# Designing a minibinder against DNA-deoxyinosine glycosylase

How does a small helical protein grip a loop that offers mostly alanine, serine, proline and exposed backbone, with positive charges on its flanks? That is the chemical problem at this site on DNA-deoxyinosine glycosylase from Gammaproteobacteria, a DNA repair enzyme.

Target sequence: MSDTSFCQGFEPICAENPTWMVLGTMPSVVSLKEAFYYAHPRNAFWPIMHHLTNCPVDSIEDKVNLVKQAKLVLWDVLDHCQRQGSLDSDIKTPQANDFEWLFRQYPQIRTVVFNGQKAAQLFQRHVIKKQHLPEDLELIVLPSTSPANAALKFADKQLFWQEKLSGLV

Starting minibinder, 84 residues: QIDVDGLAKGLKKLAKDKSKSEEELRREGRKIMKKNGVENEEIAEEFIEALEESYYNGPEASVSEEQYKELFREYLADYKKAHQ

Structure prediction before any mutation:
Amino acid sequence: MSDTSFCQGFEPICAENPTWMVLGTMPSVVSLKEAFYYAHPRNAFWPIMHHLTNCPVDSIEDKVNLVKQAKLVLWDVLDHCQRQGSLDSDIKTPQANDFEWLFRQYPQIRTVVFNGQKAAQLFQRHVIKKQHLPEDLELIVLPSTSPANAALKFADKQLFWQEKLSGLV
Amino acid sequence: QIDVDGLAKGLKKLAKDKSKSEEELRREGRKIMKKNGVENEEIAEEFIEALEESYYNGPEASVSEEQYKELFREYLADYKKAHQ
């Protein structure tokens, strides 16, 4: 019974006075390996943000500067998860990040954008039902930018994101 | 060695089965992957992510077998390139 392993999420990247937040579920394998958000080369997130802001996205420093200039908080719903070794691939005990703390730190956040349906559903189950959040938040679900979202091509993902986010950037 | 056609067909069918819990979805997905020749854990997790994305998407965003095949071919090519 010593086969439990842990998956650990990232700290949030926070603008100084953020007005909105983007949440994924948890870092992908590639993002964990590269130690940064949405690091998979085929992930549409950074190219989309470049088009929305005209900020460069070539380096980690560029991406952090983009988040700050966009008045954005970038985070994920889950802080960590555990797997039982006997069931190797199964996630048994997801733990959400502390959003009560986050909204106290940044009370001007009025909009939460979910990068994909799974992030939105996990937020409903593990955050909304368990934590005290501001009641007037606008919640927006957008198509996942992950290459795993095979239903949409890059151009379609870009159109959906641009349509919803143009007023927030 | 990996049967991409069998994989795409099996995962597409599984993603539509809304009677399964997330735990059941992942377990059945791994059985389908093993049946079709996917034994590498890194590759398997990428395909599980694709399964979950399809499962959480509504019927308007369903994934065709051809879309799954293209995605899986891209993942396999990326894996081979990264391990040259």

The binder lays helices 3 and 4, and the loop joining them, against the target's Ser144 to Leu152 stretch, with the target's Arg42 and Lys118 nearby. Every structure and every effect on binding described here comes from computation, not experiment. Changes name binder positions, and each candidate is made from and compared with the working design, the best so far.

## E23D

Glu23, in binder helix 2, lies near a like charge, the target's Asp90. Shortening it to aspartate leaves predicted binding about the same. The two acids remain close, so any repulsion probably persists. The change is not kept.

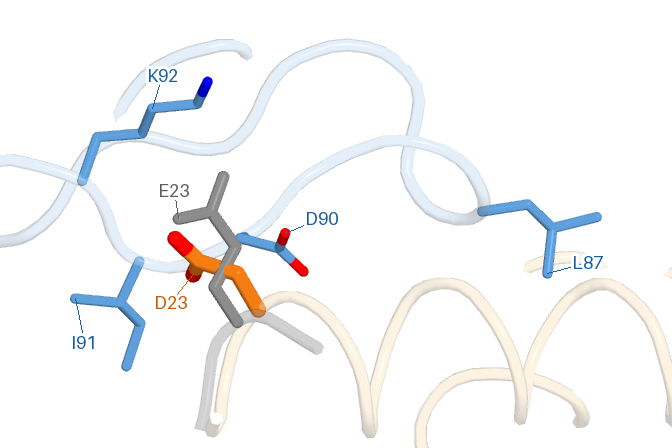
E23D, with the old side chain in gray, the new one in orange and the target's Leu87, Asp90, Ile91 and Lys92 in blue. Each close-up shows one of several predicted models, with close polar atoms joined by dashes; the description keeps to bonds found in a majority of the models.

## E52Y

In helix 3, the binder's Glu52 forms a salt bridge with the target's Lys118. With tyrosine there, the modelled interface deteriorates sharply, and the candidate cannot be placed reliably on the target. A neutral ring cannot supply the countercharge, which likely explains the loss. Glu52 stays.

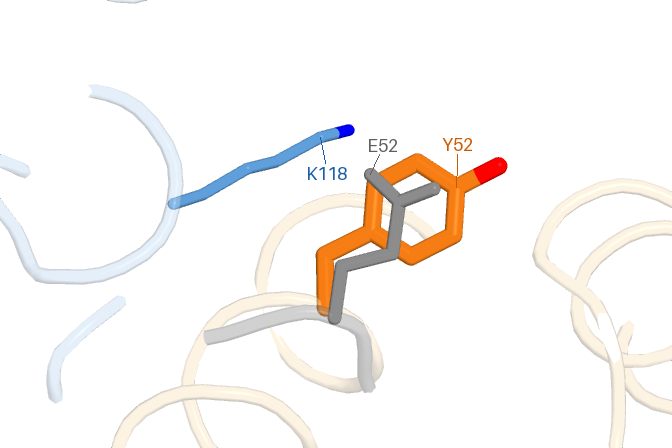
E52Y and the target's Lys118.

## E46K/E74D

The binder's Glu46 (helix 3) grazes the target's Val30 and His40, while Glu74 (helix 4) just reaches the target's Arg42. Reversing the first charge and shortening the second acid gives a candidate predicted to bind far more weakly. No dependable binding arrangement emerges. A lysine may be unwelcome near this basic patch, but the pair does not separate the two effects. Both are dropped.

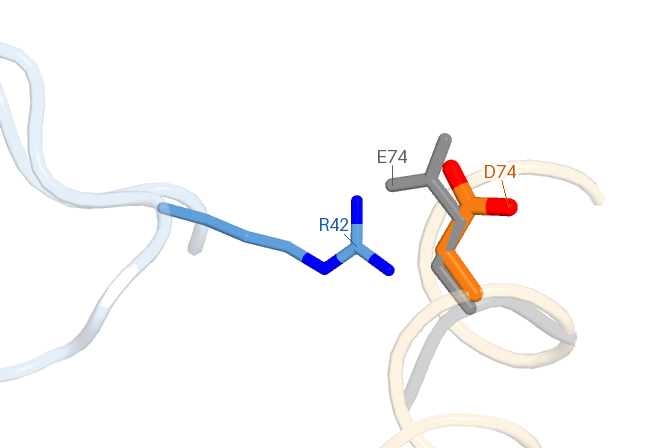
E74D near the target's Arg42, with the candidate laid onto the earlier design's pose.

## K18N/A61M

Both changes fall in binder loops: Lys18 has no lasting contact with the target, and Ala61 only brushes the target's Ala151. The candidate outperforms in silico and becomes the working design.

Asn18 stays out of the interface, whereas Met61 settles against the target's Ala151, Leu152 and Phe160. The binder's Glu74 also gains a salt bridge to the target's Arg42. A long, flexible side chain covering nonpolar surface beyond alanine's reach is a plausible cause, although neither change is tested alone.

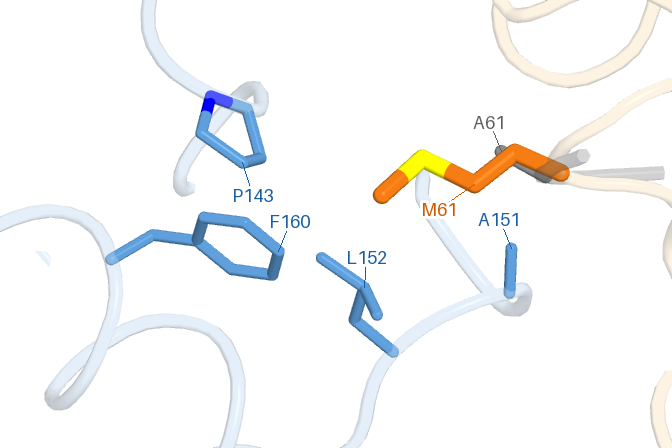
A61M with the target's Pro143, Ala151, Leu152 and Phe160.

## E49Y

Glu49, in binder helix 3, makes glancing contact with the target's Ser28 and Ala148. Tyrosine makes the modelled interaction much weaker and is rejected. Yet its ring rests on the target's Ser146 and Ala148, and the binder's Glu42 now meets the target's Val29. These added contacts do not explain the decline; burying a bulky ring beside polar groups may carry a cost.

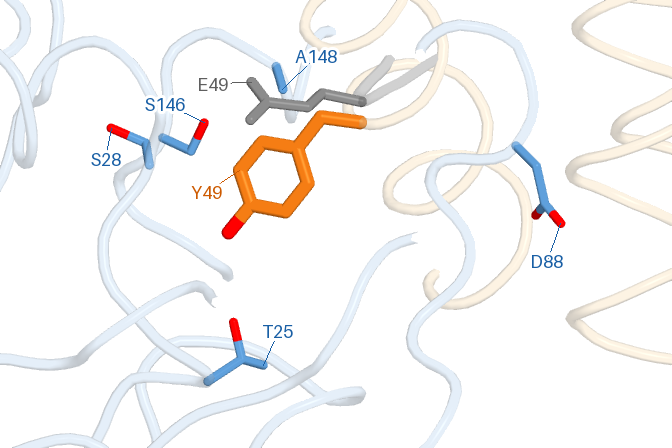
E49Y with the target's Thr25, Ser28, Asp88, Ser146 and Ala148.

## S62P

Ser62 follows Met61 in the binder's loop and lightly touches the target's Ala151. With proline, the candidate is predicted to bind more tightly, and the change is carried forward. The contact remains just as marginal, so the benefit may lie in the backbone: proline restricts rotation and could hold the neighboring Met61 and Val63 ready to meet the target.

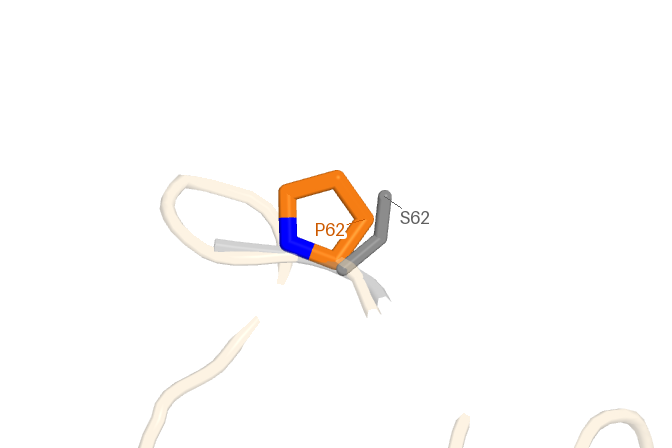
S62P, with no target residue close enough to be drawn.

## S21T

The binder's Ser21 occupies a loop and makes no sustained contact with the target. Threonine performs about equally in silico. It finds no partner either, as might be expected for a methyl group added outside the interface. Serine remains.

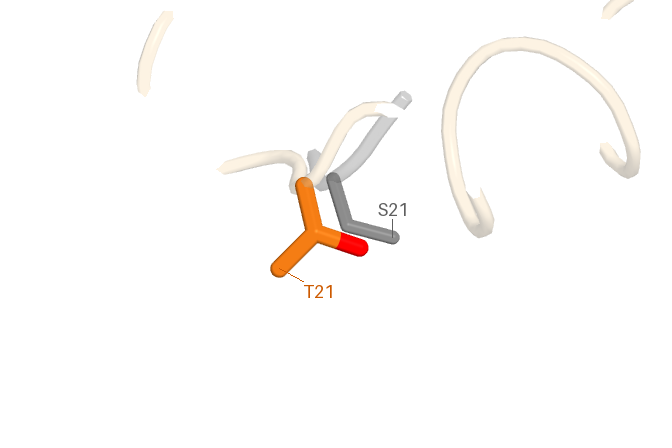
S21T, with no target residue near enough to appear.

## N57F

From helix 3, the binder's Asn57 hydrogen-bonds to the target's Asn149. When phenylalanine replaces it, the modelled interface deteriorates severely, leaving no trustworthy picture of the complex. The ring cannot make that hydrogen bond and is probably too large for the space. Asn57 is retained.

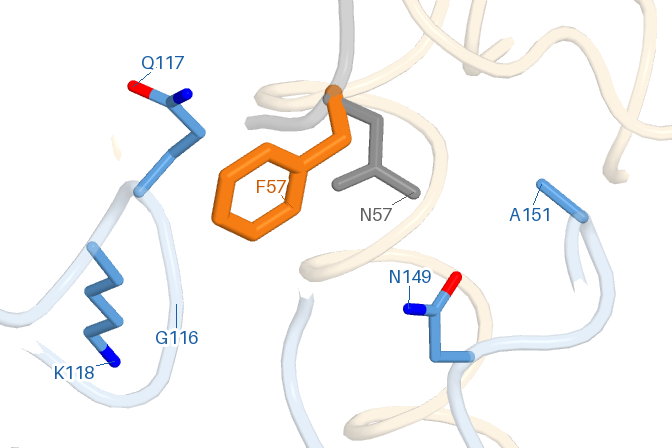
N57F laid onto the earlier design's pose, with the target's Gly116, Gln117, Lys118, Asn149 and Ala151.

## R26Y/Y56M

Arg26, in binder helix 2, has no regular target partner; Tyr56, in helix 3, lies against the target's Lys118 and Gln121. The doubly changed candidate underperforms in silico and is set aside.

Tyr26 still makes no lasting contact. Met56 keeps both partners and adds the target's Gln117, while the binder's Glu49 gains a hydrogen bond to the target's Ser146 and contact with Ala148. A flat ring may cover the long lysine and glutamine side chains better than methionine does, but R26Y could also be responsible.

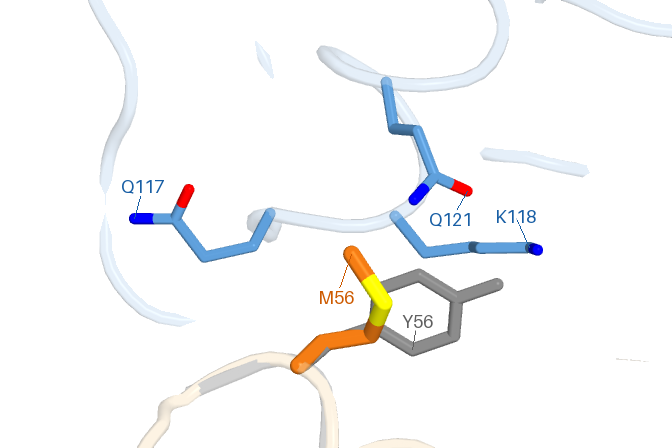
Y56M with the target's Gln117, Lys118 and Gln121.

## L11F/E74D

The binder's Leu11, in helix 1, does not engage the target, and Glu74 now forms a salt bridge with the target's Arg42. With phenylalanine and aspartate in their places, the modelled interface improves, and both changes enter the working design.

Phe11 stays clear of the target. Asp74 keeps the salt bridge and also nestles against Arg42, while the binder's Tyr75 regains a contact with the target's Pro147 seen in the starting design. The shorter acid may allow a snugger fit, or Phe11 may adjust the binder's own packing. The result also casts suspicion on E46K in the earlier pairing with E74D, though the background has changed since.

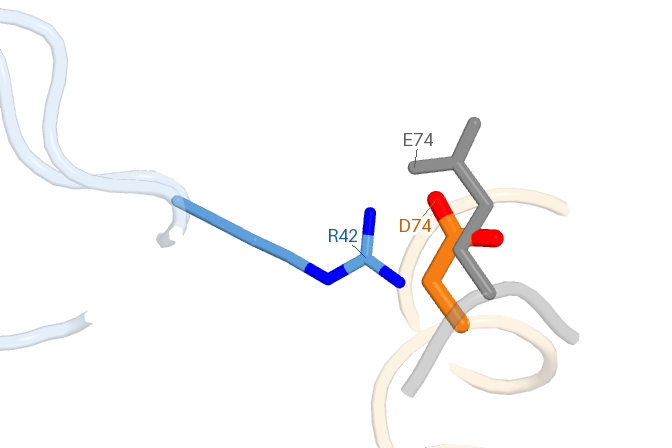
E74D beside the target's Arg42.

## E45K/E53K

Two glutamates in binder helix 3 become lysines. Glu45 by now has no consistent target contact, whereas Glu53 hydrogen-bonds to the target's Ser144 and lies against Ala148 and Asn149. The candidate is predicted to bind much more weakly and adopts no convincing position on the target. Lysine cannot accept a hydrogen bond as glutamate does, making E53K the likelier cause, although the added positive charge of both may matter. Neither is kept.

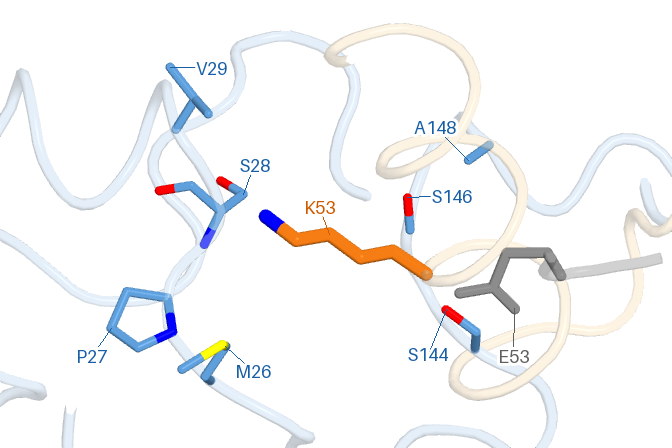
E53K laid onto the earlier design's pose, with the target's Met26, Pro27, Ser28, Val29, Ser144, Ser146 and Ala148.

## P62V/L71I

The binder's Pro62 skims the target's Ala151, and Leu71, in helix 4, rests on the target's Ala148 and Ala150. Valine and isoleucine make the modelled interaction far weaker, so both are discarded.

Val62 drifts out of contact, while Ile71 still meets both alanines. The binder's Met61 loses the target's Ala151, and its Tyr75 loses both Pro147 and a hydrogen bond to the Ala148 backbone. A new salt bridge from binder Glu42 to target Lys33 does not compensate. A looser loop, isoleucine's branching near the backbone, or both could be disturbing the neighbors.

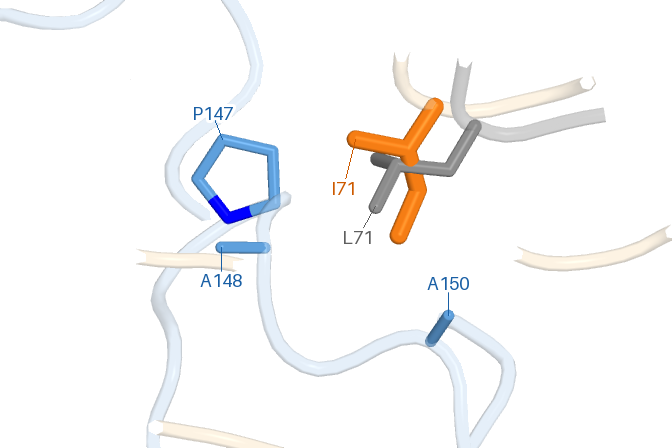
L71I with the target's Pro147, Ala148 and Ala150.

## L71W

Here the binder's Leu71, seated on the target's Ala148 and Ala150, alone becomes tryptophan. The candidate is predicted to bind more weakly and is not adopted.

Trp71 keeps both alanines and hydrogen-bonds to the target's Pro147 backbone, but the binder shifts. Its Met61 reaches the target's Pro143, and its Glu70 pairs with the target's Lys153. Meanwhile, binder Gln67 loses its hydrogen bond to the target's Ala150 backbone, and binder Asp74 parts from Arg42. The large ring seems to make room for itself at the expense of established contacts.

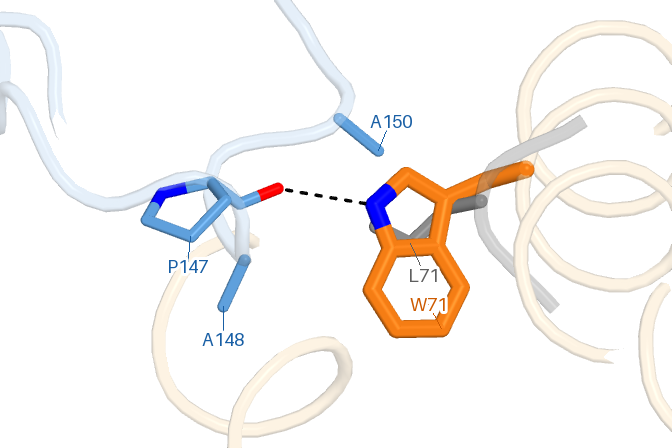
L71W with the target's Pro147, Ala148 and Ala150.

## L71K

Lysine now replaces the binder's Leu71 over the same two target alanines. This candidate underperforms by a wide margin in silico, with no credible bound structure. Methyl groups offer a buried charge no compensation, which probably accounts for the result. Leucine stays, apparently suiting this spot in both shape and nonpolar character.

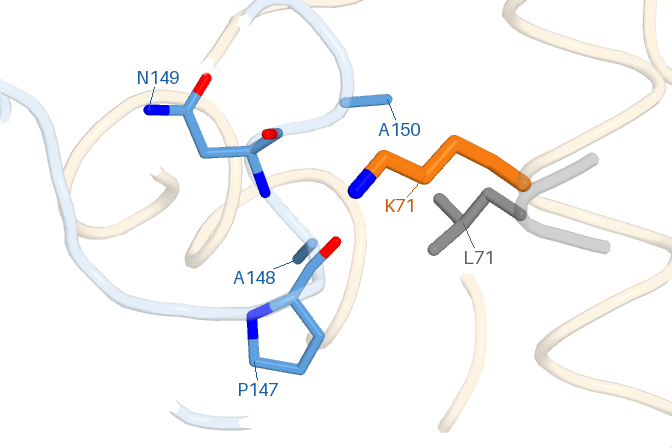
L71K laid onto the earlier design's pose, with the target's Pro147, Ala148, Asn149 and Ala150.

## E41D

Glu41, in binder helix 3, leans on the target's Leu87. With aspartate, the modelled interaction is essentially unchanged. Asp41 instead touches and hydrogen-bonds to the target's Ser86, seemingly an even trade of one peripheral contact for another. The working design keeps glutamate.

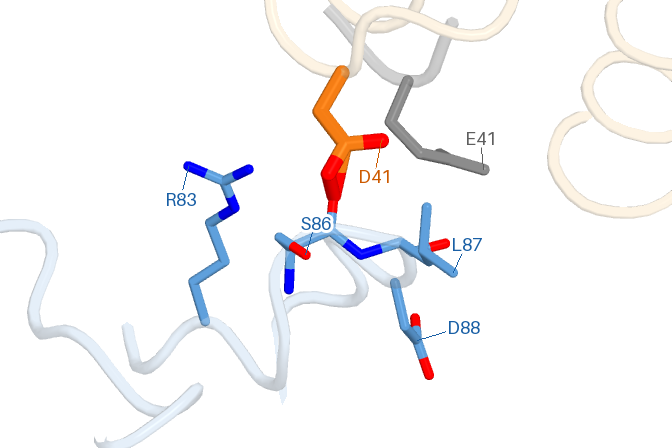
E41D with the target's Arg83, Ser86, Leu87 and Asp88.

## A50S/E53N

In binder helix 3, Ala50 sits against the target's Ala148, and Glu53 hydrogen-bonds to the target's Ser144 while touching Ala148 and Asn149. With serine and asparagine, the modelled interface deteriorates greatly, and the pair is dropped.

Both new residues keep the close packing, but the Ser144 bond disappears. Contacts also lapse between binder Tyr56 and target Gln121, binder Asn57 and target Asn149, and binder Met61 and target Ala151. Asparagine may be too short to anchor the helix, and serine's hydroxyl may sit poorly against a methyl group; their shares cannot be separated.

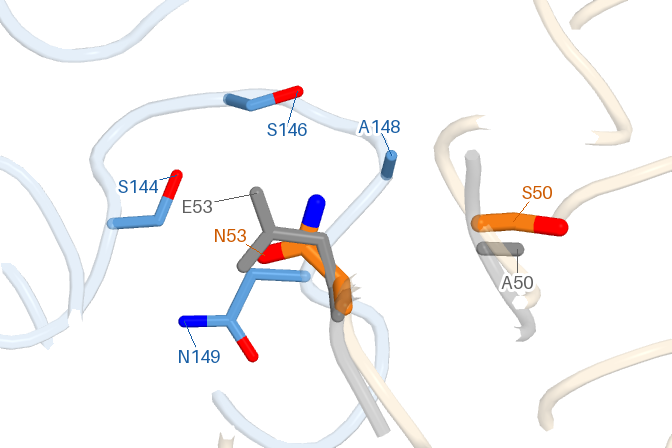
E53N and A50S with the target's Ser144, Ser146, Ala148 and Asn149.

## Q67W

The binder's Gln67, in helix 4, lies against the target's Ala150 and hydrogen-bonds to its backbone. Substituting tryptophan yields a candidate predicted to bind far more weakly, and its placement becomes uncertain. The rigid ring probably cannot reproduce the slender amide's approach to the backbone. Gln67 remains.

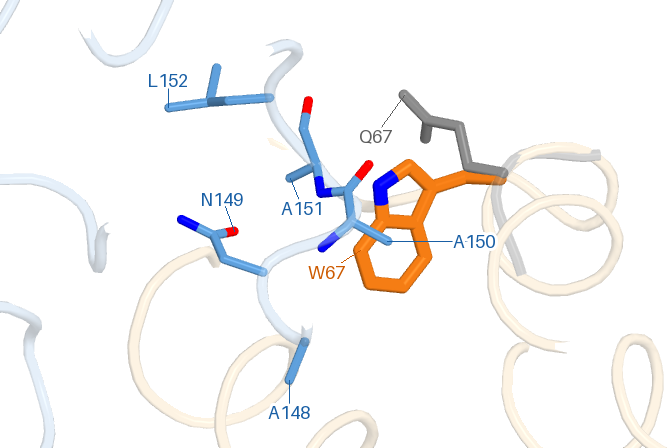
Q67W laid onto the earlier design's pose, with the target's Ala148, Asn149, Ala150, Ala151 and Leu152.

## E42R

Glu42, in binder helix 3, has no persistent partner on the target. Reversing its charge with arginine leaves predicted binding roughly level, and the change is not taken up. Arg42 of the binder likewise finds no partner. The binder does shift, moving its Gln67 hydrogen bond from the target's Ala150 backbone to that of Ala151, apparently at little cost.

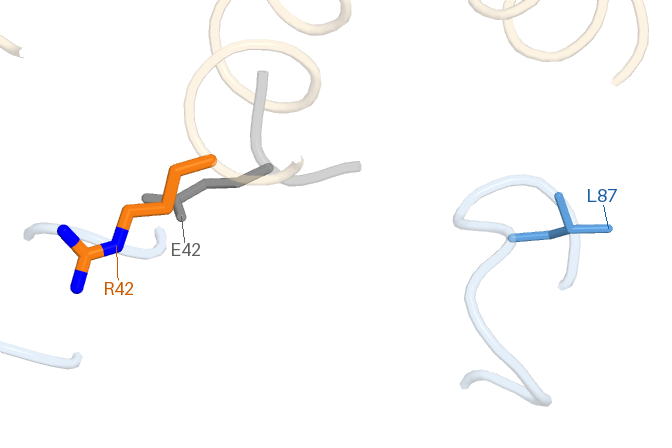
E42R and the target's Leu87.

## The resulting design

The best design overall carries L11F/K18N/A61M/S62P/E74D. It is predicted to bind far more tightly than the starting design, and its interface is modelled with confidence.

Final sequence: QIDVDGLAKGFKKLAKDNSKSEEELRREGRKIMKKNGVENEEIAEEFIEALEESYYNGPEMPVSEEQYKELFRDYLADYKKAHQ

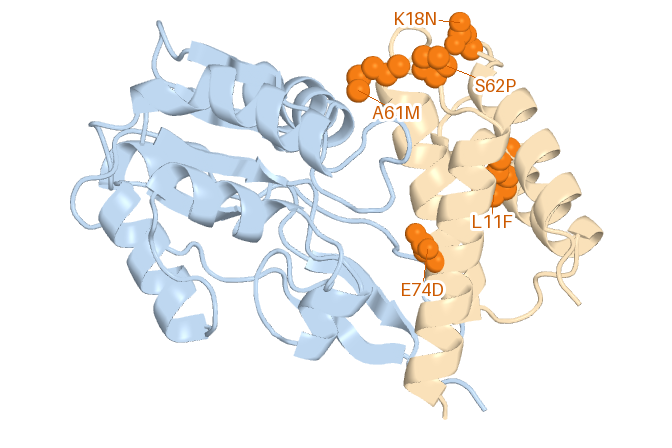
The whole final complex, with the target in pale blue, the binder in pale orange and side chains that differ from the start as orange spheres.

## What this target wants from a binder

The predictions favor a close nonpolar fit over the target's alanine-rich loop. On the binder, that means small Ala50 against Ala148, medium-sized Leu71 over Ala148 and Ala150, Val63 on Ala150 and Ala151, and flexible Met61 reaching Ala151 and Leu152. Proline at binder position 62 helps, probably by stiffening the loop.

Polar groups of suitable reach surround this patch. The binder's Glu53 bonds to the target's Ser144 and its Asn57 to Asn149, while its Gln67 and Tyr75 bond to the target's backbone. On the flanks, the models favor acids facing the target's positive charges: binder Glu22 and Glu52 at Lys118, and Asp74 and Asp78 at Arg42. The ring of binder Tyr56 covers the target's Lys118 and Gln121. Several of these assignments rest only on modelled contacts or paired changes.

The predictions argue against large aromatics at binder positions 49, 52, 57, 67 and 71, against lysine at 71 and, less certainly, against lysine at 46 or 53. The changes tried at binder positions 21, 23, 41 and 42 make little difference. Extra contacts alone are a poor guide here, and the models favor additions that leave the existing hydrogen bonds and salt bridges in place.